# Fitting a nanobody to a Nocardiopsis stress protein

The surface this nanobody covers is mostly helical, with short loop stretches and a mix of charged and greasy side chains. It belongs to a nucleotide-binding universal stress UspA family protein from Nocardiopsis, possibly just one domain of it.

Target: MSGPRPDPDRGGPVPVPRPPDAPLTPRAAKVLHEAARLAGLHGIPERDGRPVVGVEHLFLAILAEEDGVPVQVLRDEIDLHRAIDLVLQAMTSEQYLRAPRSQPGADRPAPGS

Starting nanobody: QVKLEESGGGSVQAGGSLRLSCAASGHRKGALGWGWFRQVPGKEREGVARITIVGFRTWYADSVRDRFTISQDNAKNTVYLQMNSLKLEDTAIYYCTLSKSSKSFSEDDVDVWGQGTQVTVSS

Predicted structure:
């Protein structure tokens, strides 16, 4: 039984929390590196030529880590391909591609956010 | 029940090109990689190329590196194999695959095989 999904873009202005001090597992570190690579493939070029890692890239990188808990638990319970396709399709939309991405230390909203 | 349908096989002279396509229909249930294998009759199947569905990372057998290119179109649930500079030894039945692991060319990781499409290279 599930309620409606919140729009990820619905919040008002919120201070960006600073990263926690907790160490990363090797798998979590691998996911962060993969997210940066995916941002290079699917990100919007910035003025300095560096793409910005967004939540969409983190999500895809988690799903690319097949030994991670999320994939191991979810692959037989939900349609991972549908989730992947929806996110990738949103990342090719005109709304997403026009979104500003050049703010130091800040995430950018995805299309429809 | 996912099904894989290959197309684009056929005959071509050495030095020519072919593009194989493979469309998936139905539920792909946790598959993380596309692949192409090939088999020369009387020999074991060998991995040719693979691409990760999420990360778009590719791998090629040494015998085809720089001549073959694997790609995917996730919106169409389709994988492609562009084969350039074809050689007589590329003659084989080519199989499209979906696999639950994206880490190796092992047949043990393959969830679904296509029926295969013949590629014949002649001099």
């Amino acid at each position: 039984m599930s309620g409606p999904r919140p729009d990820p873009d619905r919040g008002g202005p919120v201070p960006v929390p600073r990263p926690p001090d907790a160490p990363l597992t090797p798998r979590a570190a691998k996911v962060l590196h993969e997210a940066a690579r995916l941002a290079g493939l699917h990100g919007i070029p910035e003025r300095d030529g560096r793409p910005v890692v967004g939540v969409e890239h983190l999500f895809l990188a988690i799903l690319a880590e097949e030994d991670g808990v999320p994939v191991q638990v979810l692959r037989d319970e939900i349609d991972l391909h549908r989730a992947i396709d929806l996110v990738l399709q949103a990342m090719t939309s005109e709304q997403y591609l026009r979104a500003p991405r050049s703010q130091p230390g800040a995430d950018r909203p995805a299309p429809g956010s | 029940q996912v099904k894989l349908e290959e197309s684009g096989g056929g005959s071509v002279q050495a030095g020519g090109s072919l593009r194989l396509s493979c469309a998936a229909s139905g539920h792909r249930k946790g598959a993380l990689g596309w692949g192409w294998f090939r088999q020369v009759p009387g020999k074991e199947r060998e991995g040719v190329a693979r691409i990760t569905i999420v990360g778009f990372r590719t791998w090629y057998a040494d015998s085809v590196r720089d001549r073959f290119t694997i790609s995917q179109d996730n919106a169409k649930n389709t994988v492609y194999l562009q084969m350039n500079s074809l050689k007589l030894e590329d003659t084989a039945i080519y199989y499209c695959t979906l696999s639950k692991s994206s880490k190796s060319f092992s047949e043990d990781d393959v969830d679904v095989w296509g029926q295969g499409t013949q590629v014949t290279v002649s001099s």

Every structure and binding outcome here is a prediction, with no affinity measurement behind it. Residues are numbered sequentially along each chain, not by an antibody scheme. Every swap is made in the binder, on the best design so far, called the current lead.

## Trial 1: R28L and K100L

Leucines replace two positive residues, in CDR1 and CDR3. The starting design has no reliable placement on the target, so neither has known partners. This variant is predicted to bind less tightly than the start. It also fails to settle, leaving no contacts to explain the loss.

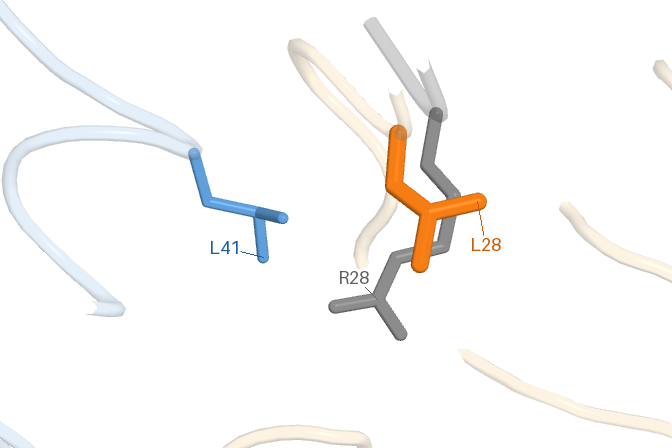
R28L near target L41, with the old binder overlaid on the new pose; old side chains are gray, new ones orange and target residues blue. Dashes in these pictures mark polar contacts in a single prediction; some don't hold up in repeat predictions, and the text doesn't count them.

## Trial 2: V54A

This swap trims a CDR2 valine, likewise without known partners. The variant is predicted to show stronger binding than the start, and it becomes the current lead.

The binder now takes a definite position, with A54 nestled against the target's L63, A64 and I84. A single methyl group probably fits this hydrophobic patch where branched valine is too bulky.

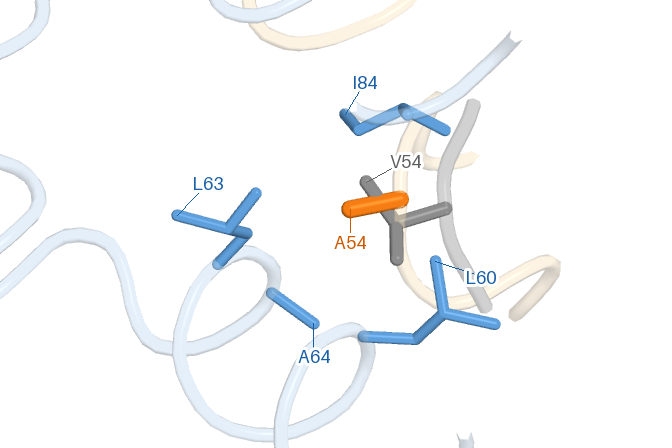
V54A with target L60, L63, A64 and I84.

## Trial 3: K29R and R57G

The binder's K29 rests against target D76 and hydrogen bonds to its backbone. In CDR2, R57 forms a salt bridge with target E34 while lying against the like-charged R37.

If we introduce both swaps, the model predicts much looser binding and no dependable pose. Glycine cannot keep the salt bridge, a plausible cost, though K29R may contribute.

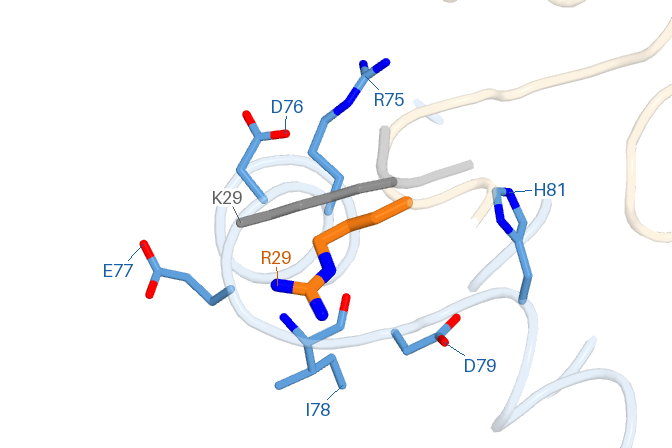
K29R overlaid on the earlier pose, with target R75, D76, E77, I78, D79 and H81.

## Trial 4: T52N

The binder's T52, in CDR2, makes no consistent contact with the target. Per the model, binding after T52N moves sharply downward, and the placement becomes uncertain. The contacts don't explain this; threonine may help shape the loop.

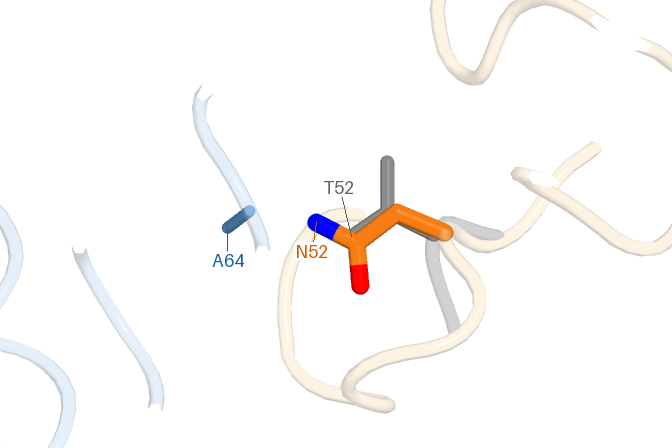
T52N overlaid on the earlier pose, near target A64.

## Trial 5: F56I

The ring of the binder's F56 lies against target H42 and L88. The predicted outcome for F56I, compared with the current lead, is a loss. No clear pose remains. Isoleucine is still greasy, so the ring's reach and flat face may be what matters.

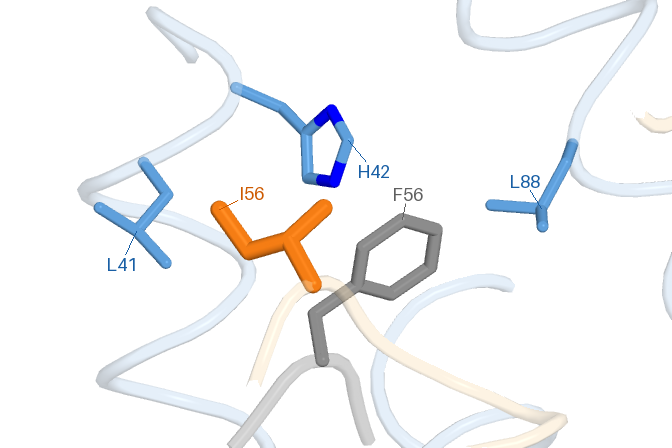
F56I with target L41, H42 and L88.

## Trial 6: A54L and G55H

Both swaps enlarge CDR2 residues. A54 touches the target's L63, A64 and I84, and the G55 backbone hydrogen bonds to target R37.

The binder bearing them is expected to stick far worse than the current lead, and its position is unresolved. Crowding seems likely, but either swap could be responsible.

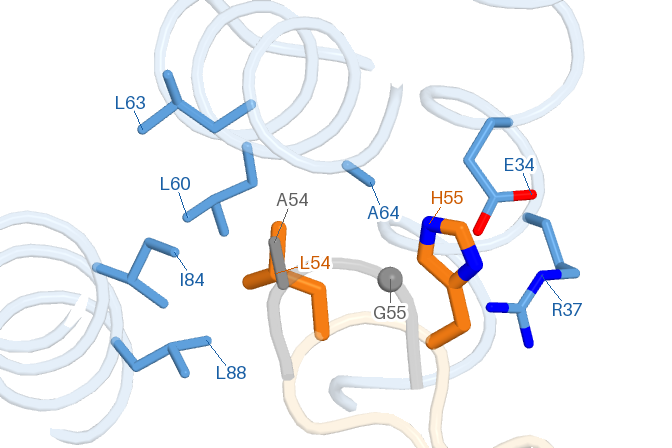
A54L and G55H with target E34, R37, L60, L63, A64, I84 and L88.

## Trial 7: K29N, G30E and R57W

The binder's K29 bonds to the backbone of target D76, the G30 backbone to target R75, and R57 pairs with target E34. This variant is predicted to bind far less tightly than the current lead.

It has no trustworthy pose. Together the swaps remove two positive charges and add a negative one, which may suit this acid-rich surface poorly.

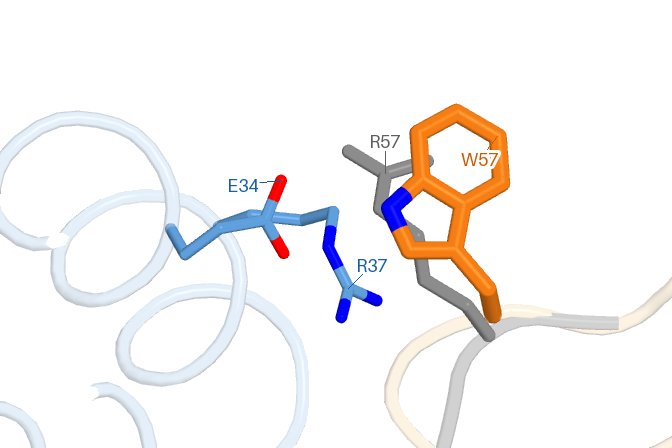
R57W overlaid on the earlier pose, with target E34 and R37.

## Trial 8: K29H, F56S and S101F

Here the binder's K29 meets target D76, F56 meets H42 and L88, and S101, in CDR3, hydrogen bonds to E66. The variant is expected to show much weaker binding than the current lead.

The model cannot place it reliably. Losing the ring at 56 or the hydroxyl at 101 could each hurt, and neither can be separated from K29H.

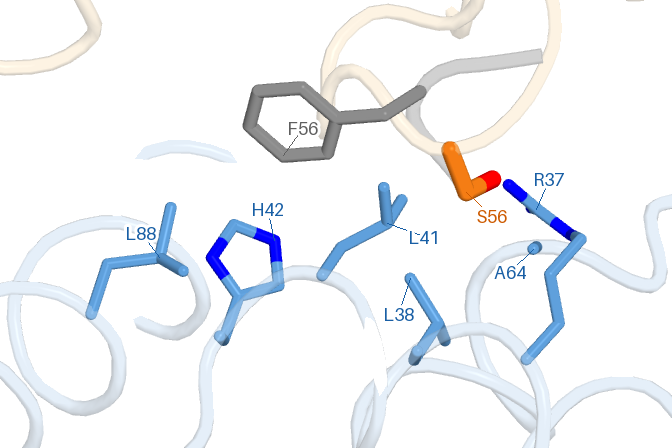
F56S overlaid on the earlier pose, with target R37, L38, L41, H42, A64 and L88.

## Trial 9: I53M and R57I

The binder's I53 leans on target H81, while R57 holds its salt bridge to target E34. If we introduce these swaps, we see far looser predicted binding, without a settled pose. Every replacement of R57 so far fares badly, hinting that its charge matters, but each comes with other swaps.

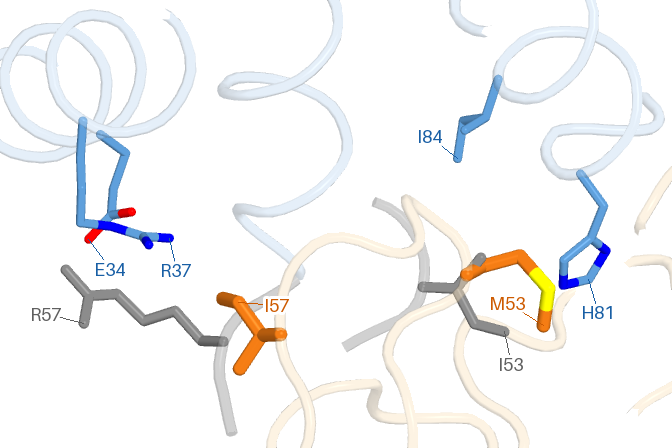
R57I and I53M with target E34, R37, H81 and I84.

## Trial 10: I53P

Now the binder's I53, the neighbor of target H81, changes alone. Per the model, binding moves steeply downward and the pose dissolves. Proline offers less reach and constrains the backbone, so it may both weaken the contact and distort CDR2.

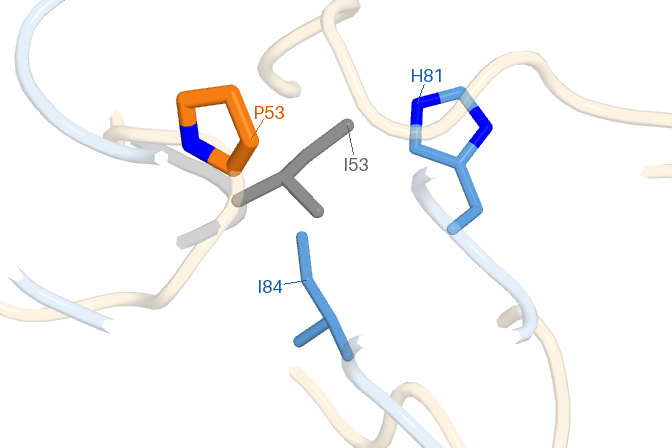
I53P overlaid on the earlier pose, with target H81 and I84.

## Trial 11: A54K

Lysine replaces the binder alanine that sits against target L63, A64 and I84. The computed outcome is a large loss, with no firm placement. A long, charged chain probably cannot fit this greasy spot. Alongside the valine and leucine results, that suggests room for only a small residue.

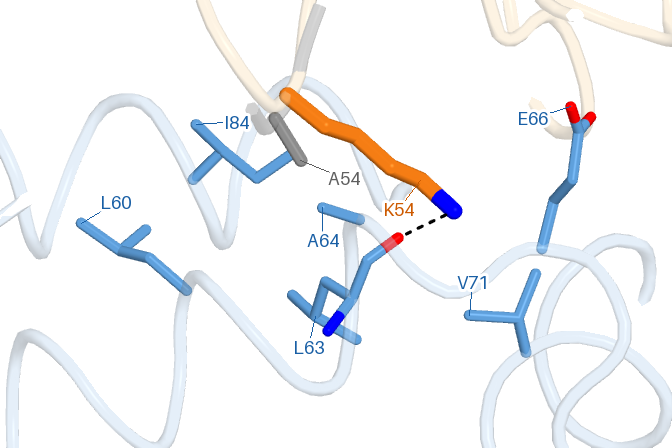
A54K with target L60, L63, A64, E66, V71 and I84.

## Trial 12: R28T and G55K

The binder's R28 touches target H81 and hydrogen bonds to it, including through backbone. The G55 backbone bonds to target R37.

This binder is expected to stick far worse than the current lead, which remains the V54A design. No pose stands out. Lysine could crowd or repel target R37, though shortening residue 28 may also matter.

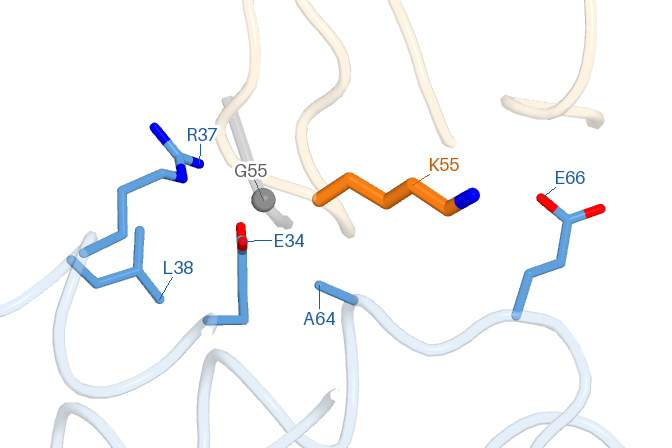
G55K with target E34, R37, L38, A64 and E66.

## Trial 13: T52N, G55S and S101T

The binder's T52 has no steady partner, G55 bonds through its backbone to target R37, and S101 bonds to target E66. This variant is predicted to bind far more tightly and becomes the current lead.

N52 touches target A64 and hydrogen bonds to E66, while S55 and T101 keep their predecessors' bonds. Elsewhere, the binder's R28 gains a salt bridge to target D85, N74 a hydrogen bond to D85, and K100 a salt bridge to D76. Binder G30 and L32 let go of target R75, and R28 loses its backbone bond to H81.

T52N alone is a large predicted loss, so its effect seems to depend on its companions. Perhaps they position the asparagine to reach the target's E66, but no single swap earns the credit.

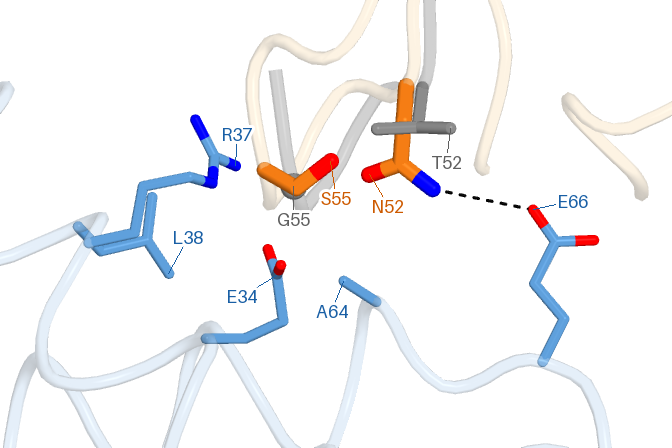
G55S and T52N with target E34, R37, L38, A64 and E66.

## Trial 14: R28K and G33A

The binder's R28 now touches and hydrogen bonds to target H81 and forms a salt bridge with D85. G33, also in CDR1, has no regular contact. The variant is expected to show stronger binding, and it takes over as the current lead.

K28 makes only a backbone hydrogen bond with target H81, and A33 still has no steady partner. The binder's H27 trades its bond to target D79 for one to D85 and settles against H81 and R82, while K100 loses its bridge to D76. CDR1 may be better seated, through either swap or both.

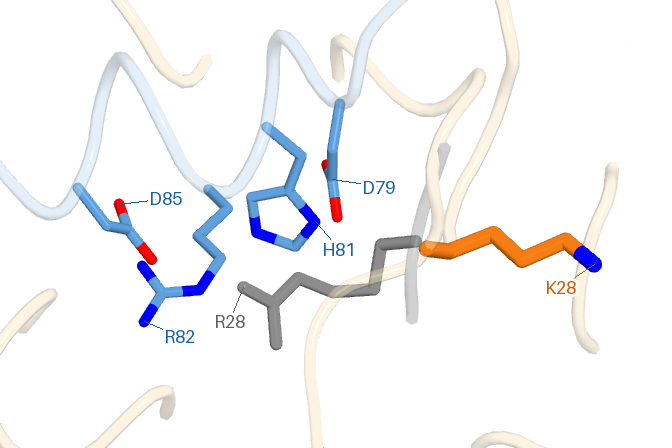
R28K with target D79, H81, R82 and D85.

## Trial 15: F56S

The binder's F56 still lies against target H42 and L88. If we introduce serine, this time on its own, we see looser predicted binding.

S56 merely grazes target L41. New contacts from binder L32, A54 and R57 to target L80, L60 and E34, respectively, apparently don't compensate. As with isoleucine, the missing ring is the likely cause.

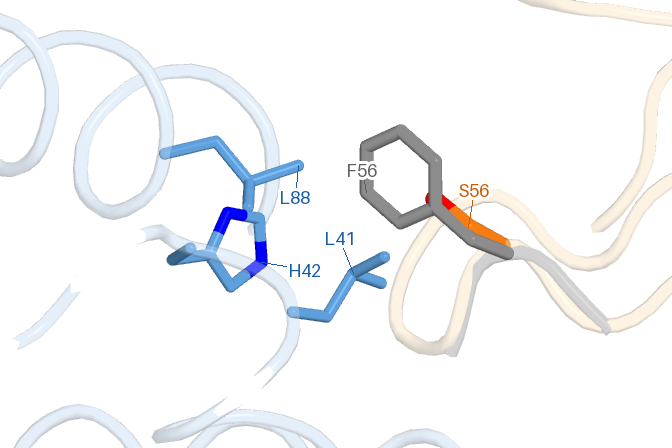
F56S with target L41, H42 and L88.

## Trial 16: K103T

In CDR3, the binder's K103 runs along target E66 and forms a salt bridge with D67. Per the model, binding after K103T moves downward.

T103 only brushes target E66, probably being too short and lacking the charge this acidic loop favors. Binder H27 also loses its contacts with target H81, R82 and D85, although K28 comes against H81 and pairs with D85.

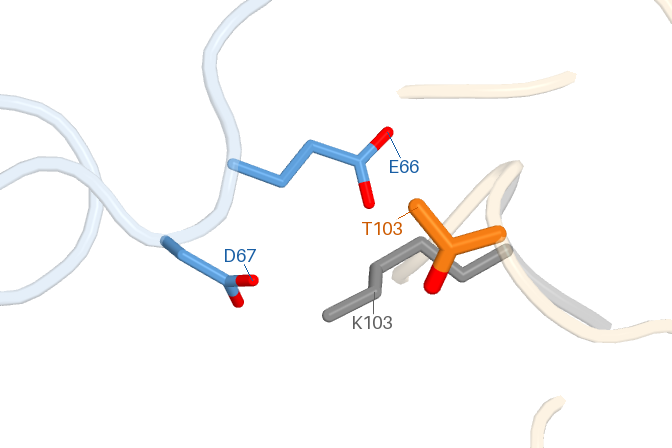
K103T with target E66 and D67.

## What this target wants

The best design overall comes from trial 14 and carries R28K, G33A, T52N, V54A, G55S and S101T. It has a well-defined modelled interface and is predicted to bind far better than the start.

Final nanobody: QVKLEESGGGSVQAGGSLRLSCAASGHKKGALAWGWFRQVPGKEREGVARINIASFRTWYADSVRDRFTISQDNAKNTVYLQMNSLKLEDTAIYYCTLSKTSKSFSEDDVDVWGQGTQVTVSS

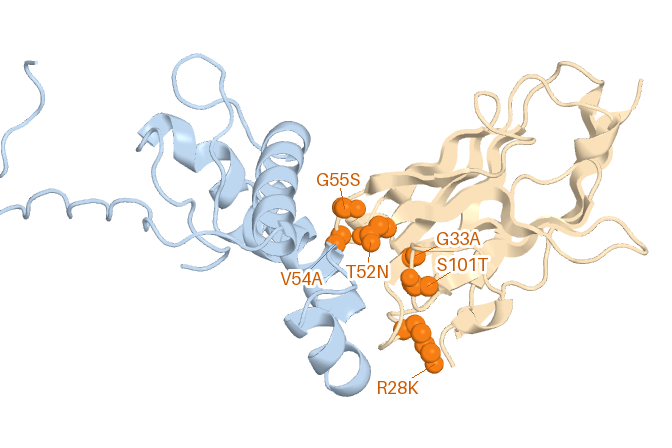
The final complex, target pale blue and binder pale orange, with side chains that differ from the start as orange spheres.

In CDR2, the predictions favor a closely fitted hydrophobic run: isoleucine at 53 against target H81 and I84, tiny alanine at 54 against L63, A64 and I84, and an aromatic ring at 56 against H42 and L88. A small residue at 55 and an arginine at 57 that reaches target E34 also look preferable, though that evidence comes from combined swaps.

Polar groups surround this core. The binder's N52, T101 and S102 hydrogen bond to target E66, and a long, positive side chain at 103 pairs with D67. In CDR1, H27 and K28 engage the target helix bearing H81 and D85, while K29 lies along D76 to D79.

The predictions argue against bulk or charge at binder position 54, proline at 53, removing the ring at 56 or the charge at 103, and adding asparagine at 52 without its accompanying swaps.